A binder for this DUF2750 domain-containing protein from Rubritalea faced a problem of mixed chemistry. The site, assembled from helices, strands and loops, placed leucine, isoleucine, valine and methionine among charged side chains of both signs. A nanobody had to cover nonpolar surface without burying an unpaired charge.

Target sequence: MTPAQREHVTSLTAAERHFHFIDKVVEHQAVWTLKKGEELLLFRDDNGKMSIPVWPHPDYAQVIAPSTWRNASVMRIDLDSFLNRTLPSCVKDDVHFLVFPVSDKKGNVVAAKDLQQELSDALENAKNKKPRTLDDLPTLPDDFIAQL

Starting nanobody, numbered sequentially along the chain: EVQLQASGGGLVQAGGSLRLSCAASGRTEEILKVAWFRQAPGKEREFVTAIIRSSGKTSYTDSVKGRFTISRDNAKNTVYLEMNSLKPEDTAVYYCATQVYFSLDDDNPEKHFNYWGQGTQVTVSS

The predicted pose of the binder on its target:
């Protein structure tokens, strides 16, 4: 990721990044997170919630993880597995999600049940080709995904 | 690292009660949940109950619901298992374990648990 691309993504608000996360996850049918060994990385956020960081593309995770979550590697979870395995387990265990952080563990923290509902709704809307409510927000370049 | 010390086992007559303790030390801030497992002679170790450290939400295997109660004292980093209306089939070595990472493999519940205590024997006589 170029310095200009990093500066652009860091200029977005947490709400804008959250919207882009939902949009891109549905489009690409994948969620990106961190692992240590064979297991997902958990951390305690500033509010005391156990949380998993998630991104819509591996480049964002690869940029921020070395400074914030040392010795973690980037992991892809397909959307079907995320919706049907990861999210239900997180609801059961009271695990939250830090959505699309770009610096210092900053971003929207959402409960697994809420994220499950948002992604399910967005997936259904995409299948029905309904207009998005935030269509005027800037979109992130798709060329990050093409490079992977 | 998390270290766990299970205690409180013993011999009790059917219908009796026991209280087990699981004290945690080390990097206890990393604990997501604490569970009790048990292993009867000649059987595989099985899940009994768990508690989520942050929320206090609990889960129980069907055979112990209504008889066993798990609780926590986060200030003491200790989890308790109150066992009431004990039956001979509850006879087992009881283990406490902690989960500090999140596993997607749900085929075997004990694979989710990273640190294990020494067992404590519970024997229920008829």
């Amino acid at each position: 990721m170029t310095p200009a691309q990093r500066e652009h993504v860091t200029s977005l608000t947490a709400a804008e990044r959250h919207f882009h996360f939902i949009d891109k996850v549905v489009e690409h049918q994948a969620v990106w997170t961190l692992k240590k060994g064979e297991e997902l990385l958990l951390f305690r956020d500033d509010n005391g919630k156990m949380s998993i960081p998630v991104w819509p593309h591996p480049d964002y995770a690869q940029v921020i993880a070395p400074s914030t979550w040392r010795n973690a590697s980037v992991m892809r979870i397909d959307l079907d597995s995320f919706l049907n395995r990861t999210l239900p387990s997180c609801v059961k265990d009271d695990v939250h999600f830090l959505v699309f952080p770009v610096s210092d563990k900053k971003g929207n923290v959402v409960a697994a049940k809420d994220l499950q509902q948002e992604l399910s709704d967005a997936l259904e809307n995409a299948k029905n080709k309904k207009p998005r409510t935030l269509d005027d927000l800037p979109t992130l370049p798709d060329d990050f995904i093409a490079q992977l | 690292e998390v270290q766990l010390q299970a205690s409180g086992g013993g011999l009790v007559q059917a219908g009796g009660s026991l209280r087990l303790s699981c004290a945690a030390s080390g990097r206890t801030e990393e604990i997501l949940k604490v569970a009790w497992f048990r292993q009867a002679p000649g059987k595989e170790r099985e899940f009994v109950t768990a508690i989520i450290r942050s929320s206090g939400k609990t889960s129980y295997t069907d055979s112990v619901k209504g008889r066993f109660t798990i609780s926590r004292d986060n200030a003491k980093n200790t989890v308790y298992l109150e066992m009431n209306s004990l039956k001979p089939e509850d006879t087992a070595v009881y283990y406490c374990a902690t989960q500090v990472y999140f596993s997607l493999d749900d085929d075997n519940p004990e694979k989710h648990f990273n640190y294990w205590g020494q067992g404590t024997q519970v024997t229920v006589s008829s």

All structures and binding effects described here came from computation, and none was measured. Each design was built on and compared with the reference, the best sequence up to that point. The first reference was the starting nanobody, which had no reliably modelled binding position.

## Design 1: position 104

L104Y, in the binder's CDR3, was predicted to weaken binding. A branched aliphatic side chain became a larger phenolic one, but neither version docked convincingly, so no contact could be blamed.

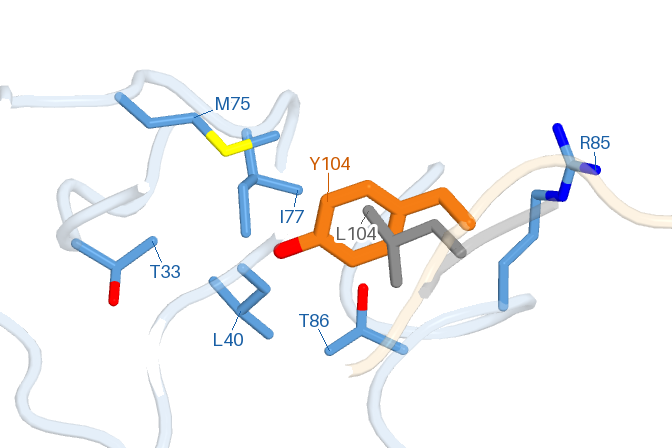
L104Y near target Leu40, Arg85 and Thr86, with the old side chain in gray, the new one in orange and the target's residues in blue. Each close-up shows one of several predicted models, with close polar atoms joined by dashes; the discussion ignores those that don't recur across predictions.

## Design 2: positions 104 and 106

Combining L104Y with D106Q was predicted to impair binding. Removing a negative charge from CDR3 did not rescue the tyrosine variant, whose placement remained uncertain.

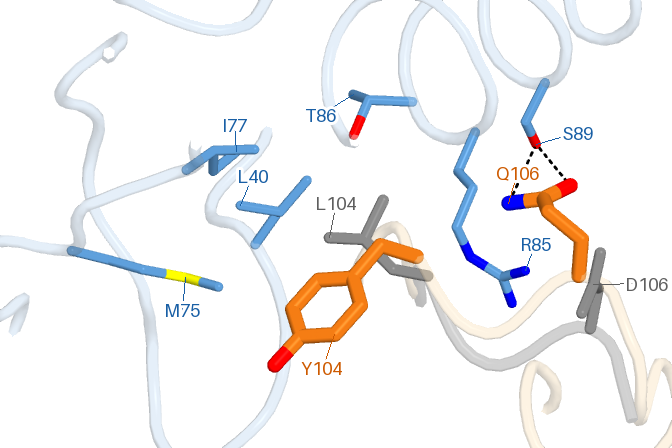
L104Y and D106Q near target Arg85, Thr86 and Ser89.

## Design 3: position 54

With S54Y, predicted binding was weaker. The replacement gave CDR2 an aromatic ring in place of a small polar group, without producing a defined interface.

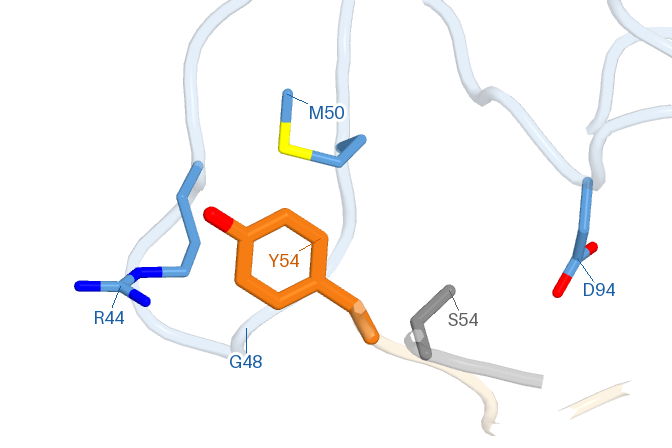
S54Y near target Arg44, Met50 and Asp94.

## Design 4: position 109

P109G was predicted to destabilize the complex. Glycine frees the backbone that proline restrains, so CDR3 may have become costlier to order, although no dependable model supported this inference.

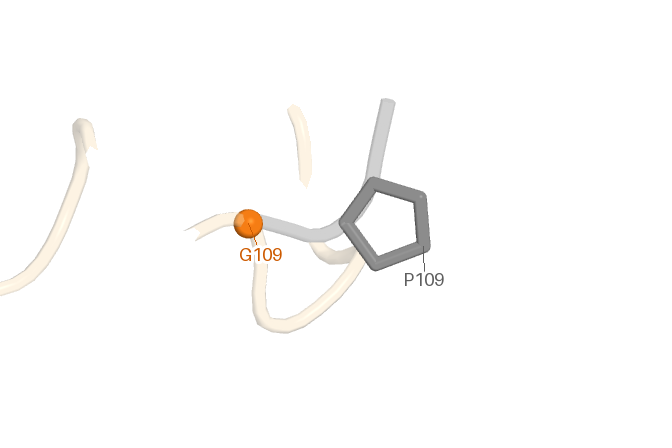
P109G, with no target residue close enough to be drawn.

## Design 5: position 32

The CDR1 replacement L32M was predicted to be harmful. Methionine kept the position nonpolar while making it more flexible, and the binder still found no clear site.

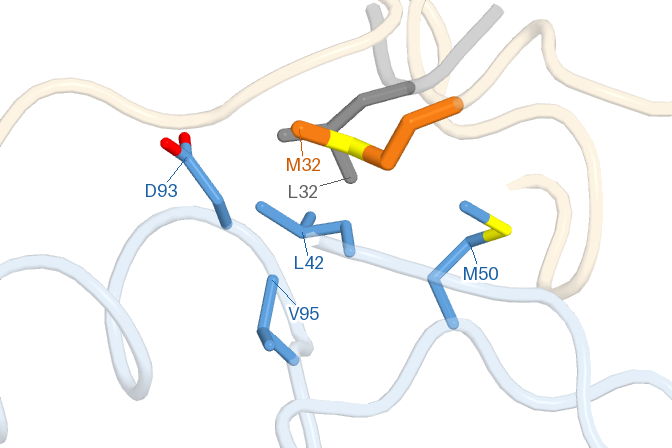
L32M near target Leu42, Met50, Asp93 and Val95.

## Design 6: position 102

F102N was predicted to weaken binding. A small amide replaced a large hydrophobic ring in CDR3, perhaps removing surface useful for burial, but the contacts could not be established.

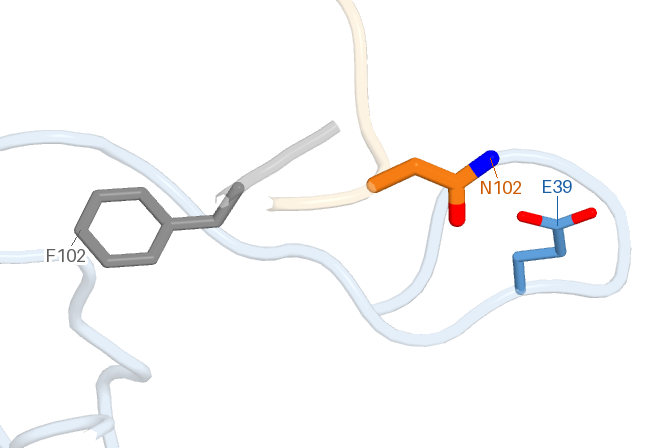
F102N near target Glu39, with the old binder laid onto the new pose.

## Design 7: positions 57, 102 and 105

Together, K57R, F102Q and D105E were predicted to impair binding. The CDR2 replacement at 57 and the CDR3 replacement at 105 conserved charge, while the binder's Phe102 again became an amide. The docking stayed ambiguous, and the effects could not be separated.

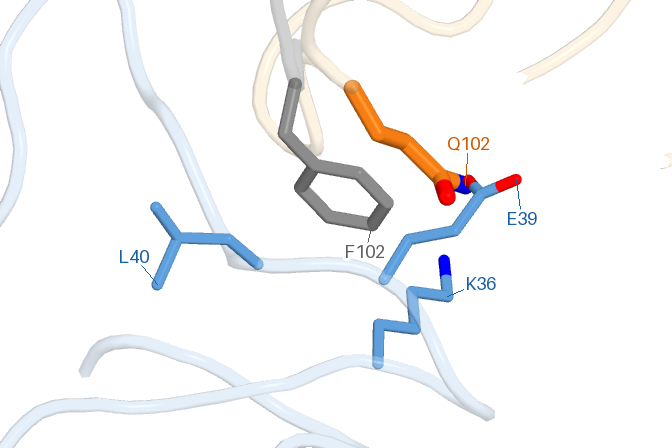
F102Q near target Lys36, Glu39 and Leu40, with the old binder laid onto the new pose.

## Design 8: positions 32, 101 and 105

Predicted binding was weaker with L32I, Y101R and D105Y. These moved a side-chain branch in CDR1 and made CDR3 more positive, without yielding a trustworthy complex to interpret.

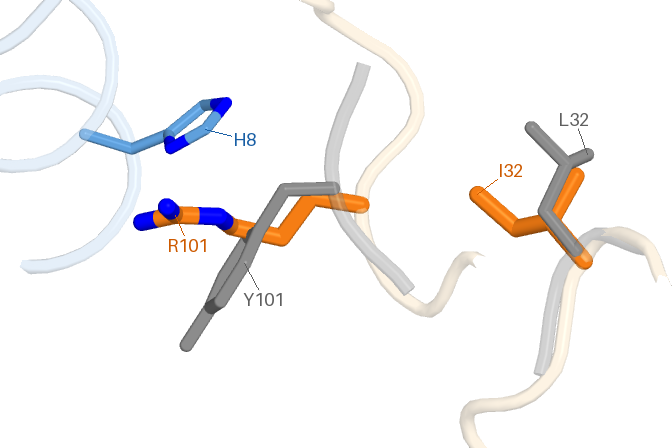
L32I and Y101R with target His8, the old binder laid onto the new pose.

## Design 9: positions 53 and 103

R53W with S103N left predicted binding about the same. CDR2 traded a positive charge for an indole, and CDR3 one polar group for another. The placement was still unresolved, and the starting sequence remained the reference.

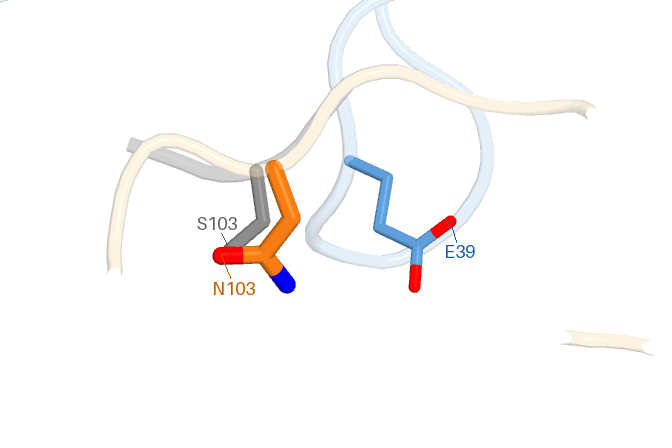
S103N near target Glu39.

## Design 10: position 32

L32F was predicted to stabilize the complex greatly. Where the leucine version had no settled position, the binder now docked with Phe32 against the target's Leu42, Met50, Asp93 and Val95. A broad, rigid ring probably covered this largely nonpolar patch better than leucine or methionine could. This design became the reference.

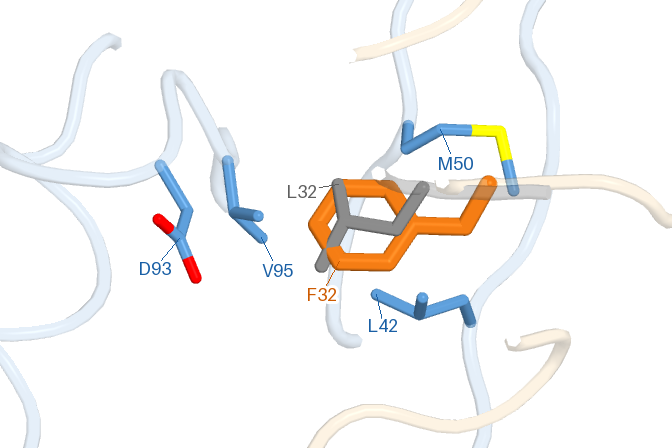
L32F with target Leu42, Met50, Asp93 and Val95.

## Design 11: position 100

V100S, in CDR3, was predicted to weaken binding severely. Valine and serine each only grazed the target's Leu42, so the contacts did not explain the loss. The binder's Val100 may instead have supported the shape of its loop.

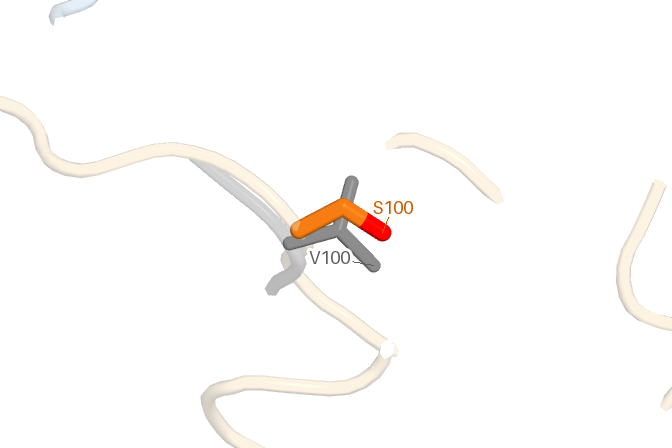
V100S, with no target residue close enough to be drawn.

## Design 12: positions 29, 32 and 101

E29K, F32Y and Y101I were together predicted to be very harmful. The defined binding position disappeared. In the reference, the binder's Glu29 had lightly touched the target's Arg44, Phe32 had covered its nonpolar patch, and Tyr101 had lain against target Lys36, Glu39 and Leu41, hydrogen-bonding to Lys36.

Each replacement carried a plausible cost: a positive charge near an arginine, a hydroxyl on a nonpolar surface, and the loss of a ring able to hydrogen-bond. None could be singled out.

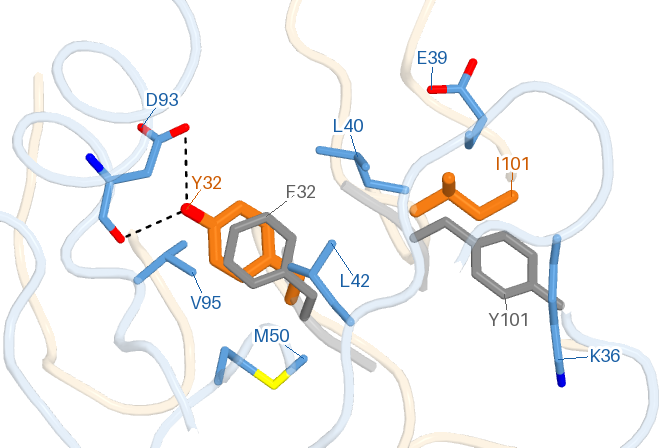
F32Y and Y101I with target Lys36, Glu39, Leu42, Met50 and Val95.

## Design 13: positions 102 and 103

With F102M and S103Y, predicted binding was much weaker. The binder's Phe102 had nestled among target Leu40, Leu42, Ile52, Ser89, Cys90, Asp93 and Val95, with a main-chain hydrogen bond to that of Leu40, whereas Ser103 had only brushed target Glu39. The new design no longer docked reliably. Methionine may have filled the pocket poorly, though the bulky tyrosine could also have interfered.

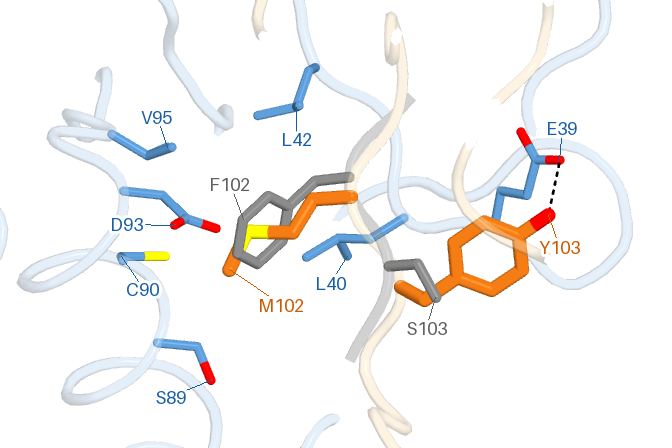
F102M and S103Y with target Glu39, Leu40, Leu42, Cys90 and Val95.

## Design 14: positions 53, 104 and 109

R53W, L104V and P109L were predicted to improve binding. The binder's Arg53 had sat close to the target's Arg44, and tryptophan removed this pairing of like charges while making only slight contact. The binder's Ile31 also gained a backbone hydrogen bond to Arg44.

Leu104 had rested on target Thr86 and made a backbone hydrogen bond to Arg85; Val104 lay against both and made its backbone bond to Ser89 instead. Position 109 had no persistent target contact either way. Relief of repulsion was a plausible contributor, but R53W had brought no evident gain alongside S103N in the undocked starting sequence, and was never tested alone. All three replacements entered the reference.

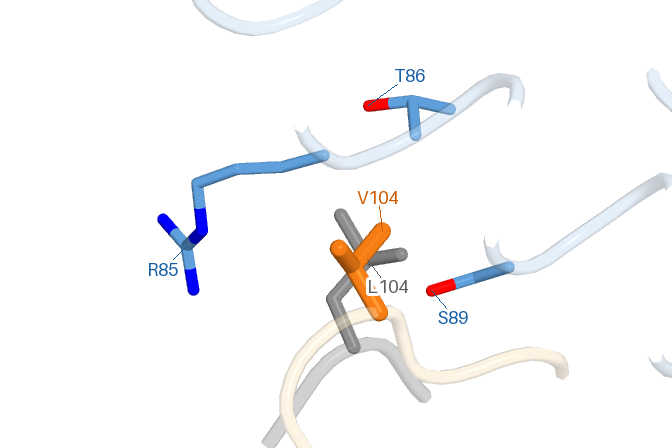
L104V with target Arg85, Thr86 and Ser89.

## Design 15: positions 104 and 112

V104L with H112N was predicted to be roughly neutral. The restored leucine still lay against target Arg85 and Thr86 but lacked the bond to Ser89. Also in CDR3, the hydrogen bond from His112 to target Glu39 gave way to a glancing contact. Neither bond appeared essential, and the reference was kept.

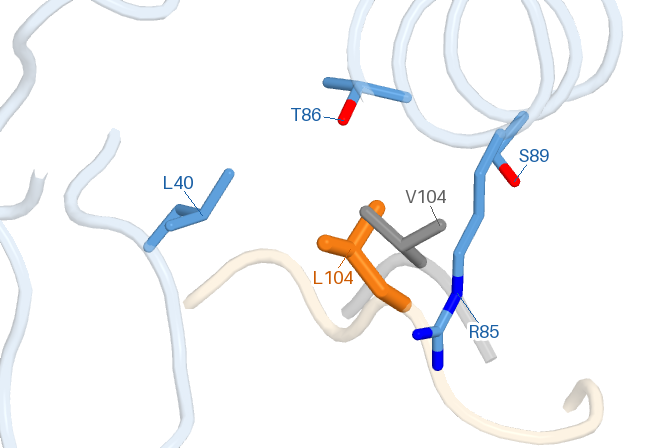
V104L with target Leu40, Arg85, Thr86 and Ser89.

## Design 16: position 102

F102I was predicted to destabilize the complex sharply. With the ring gone from the pocket lined by target Leu40, Leu42, Ile52 and Val95, the binder lost its defined position. Because this replacement stood alone and remained nonpolar, hydrophobicity was evidently insufficient. The pocket probably required the size and flat shape of phenylalanine, consistent with the asparagine, glutamine and methionine designs.

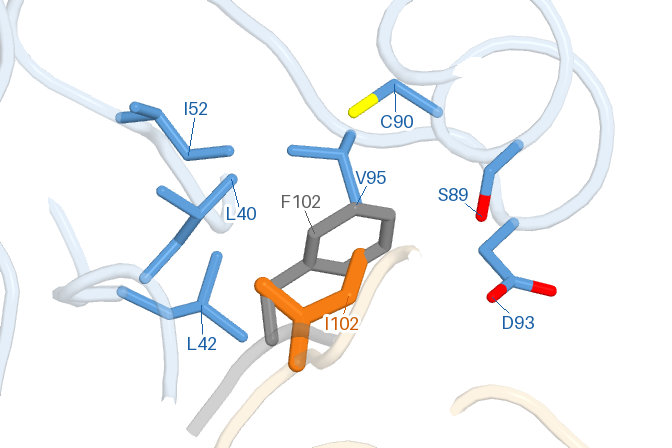
F102I with target Leu40, Leu42, Ile52, Cys90 and Val95.

## Design 17: positions 58 and 108

T58A in CDR2 and N108F in CDR3 were together predicted to strengthen binding. Both made the binder less polar, but neither position touched the target consistently before or after, leaving the gain unexplained by contacts. Both replacements were carried forward.

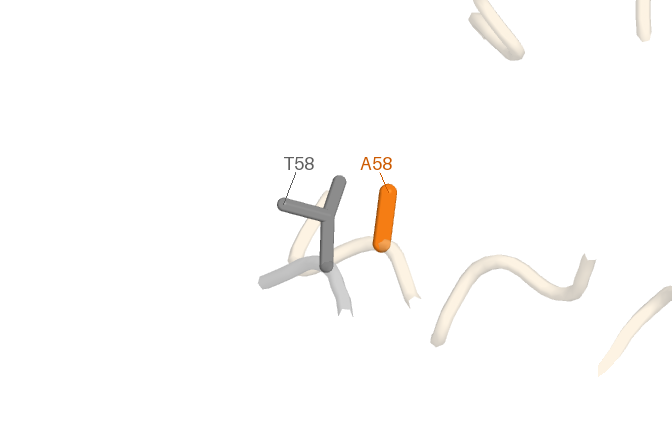
T58A, with no target residue close enough to be drawn.

## What the predictions favored

Design 17 was the best overall, carrying L32F, R53W, T58A, L104V, N108F and P109L. Its interface was modelled with confidence, and its predicted binding was far stronger than at the start.

Final sequence: EVQLQASGGGLVQAGGSLRLSCAASGRTEEIFKVAWFRQAPGKEREFVTAIIWSSGKASYTDSVKGRFTISRDNAKNTVYLEMNSLKPEDTAVYYCATQVYFSVDDDFLEKHFNYWGQGTQVTVSS

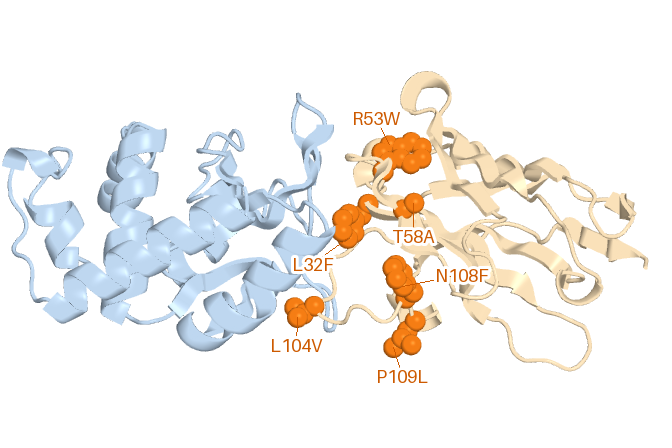
The final complex, with the target in pale blue, the binder in pale orange and the side chains that differ from the start as orange spheres.

The predictions favored a core of two binder phenylalanines, Phe32 and Phe102, sharing the target's Leu42, Asp93 and Val95, with Phe102 also hydrogen-bonded through its main chain to Leu40. At the rim, the binder's Tyr101 lay on target Lys36, Glu39 and Leu41, Lys33 formed a salt bridge with target Asp93, and Glu29 and Ile31 made backbone hydrogen bonds to target Arg44. The binder's Ile52 and Ser55 rested on target Asp93 and Asp94, respectively. Its Asp106 lay against target Lys92 but near the like charge of Asp93.

The models thus favored phenylalanine at binder positions 32 and 102, valine at 100, and an aliphatic residue at 104 beside target Arg85, with looser requirements at 112. They argued against aliphatic or polar substitutes for either phenylalanine and against serine at 100. More tentatively, since the evidence came from combined replacements, they favored keeping Tyr101, leaving the ring at 32 without a hydroxyl, and avoiding positive charge near the target's Arg44.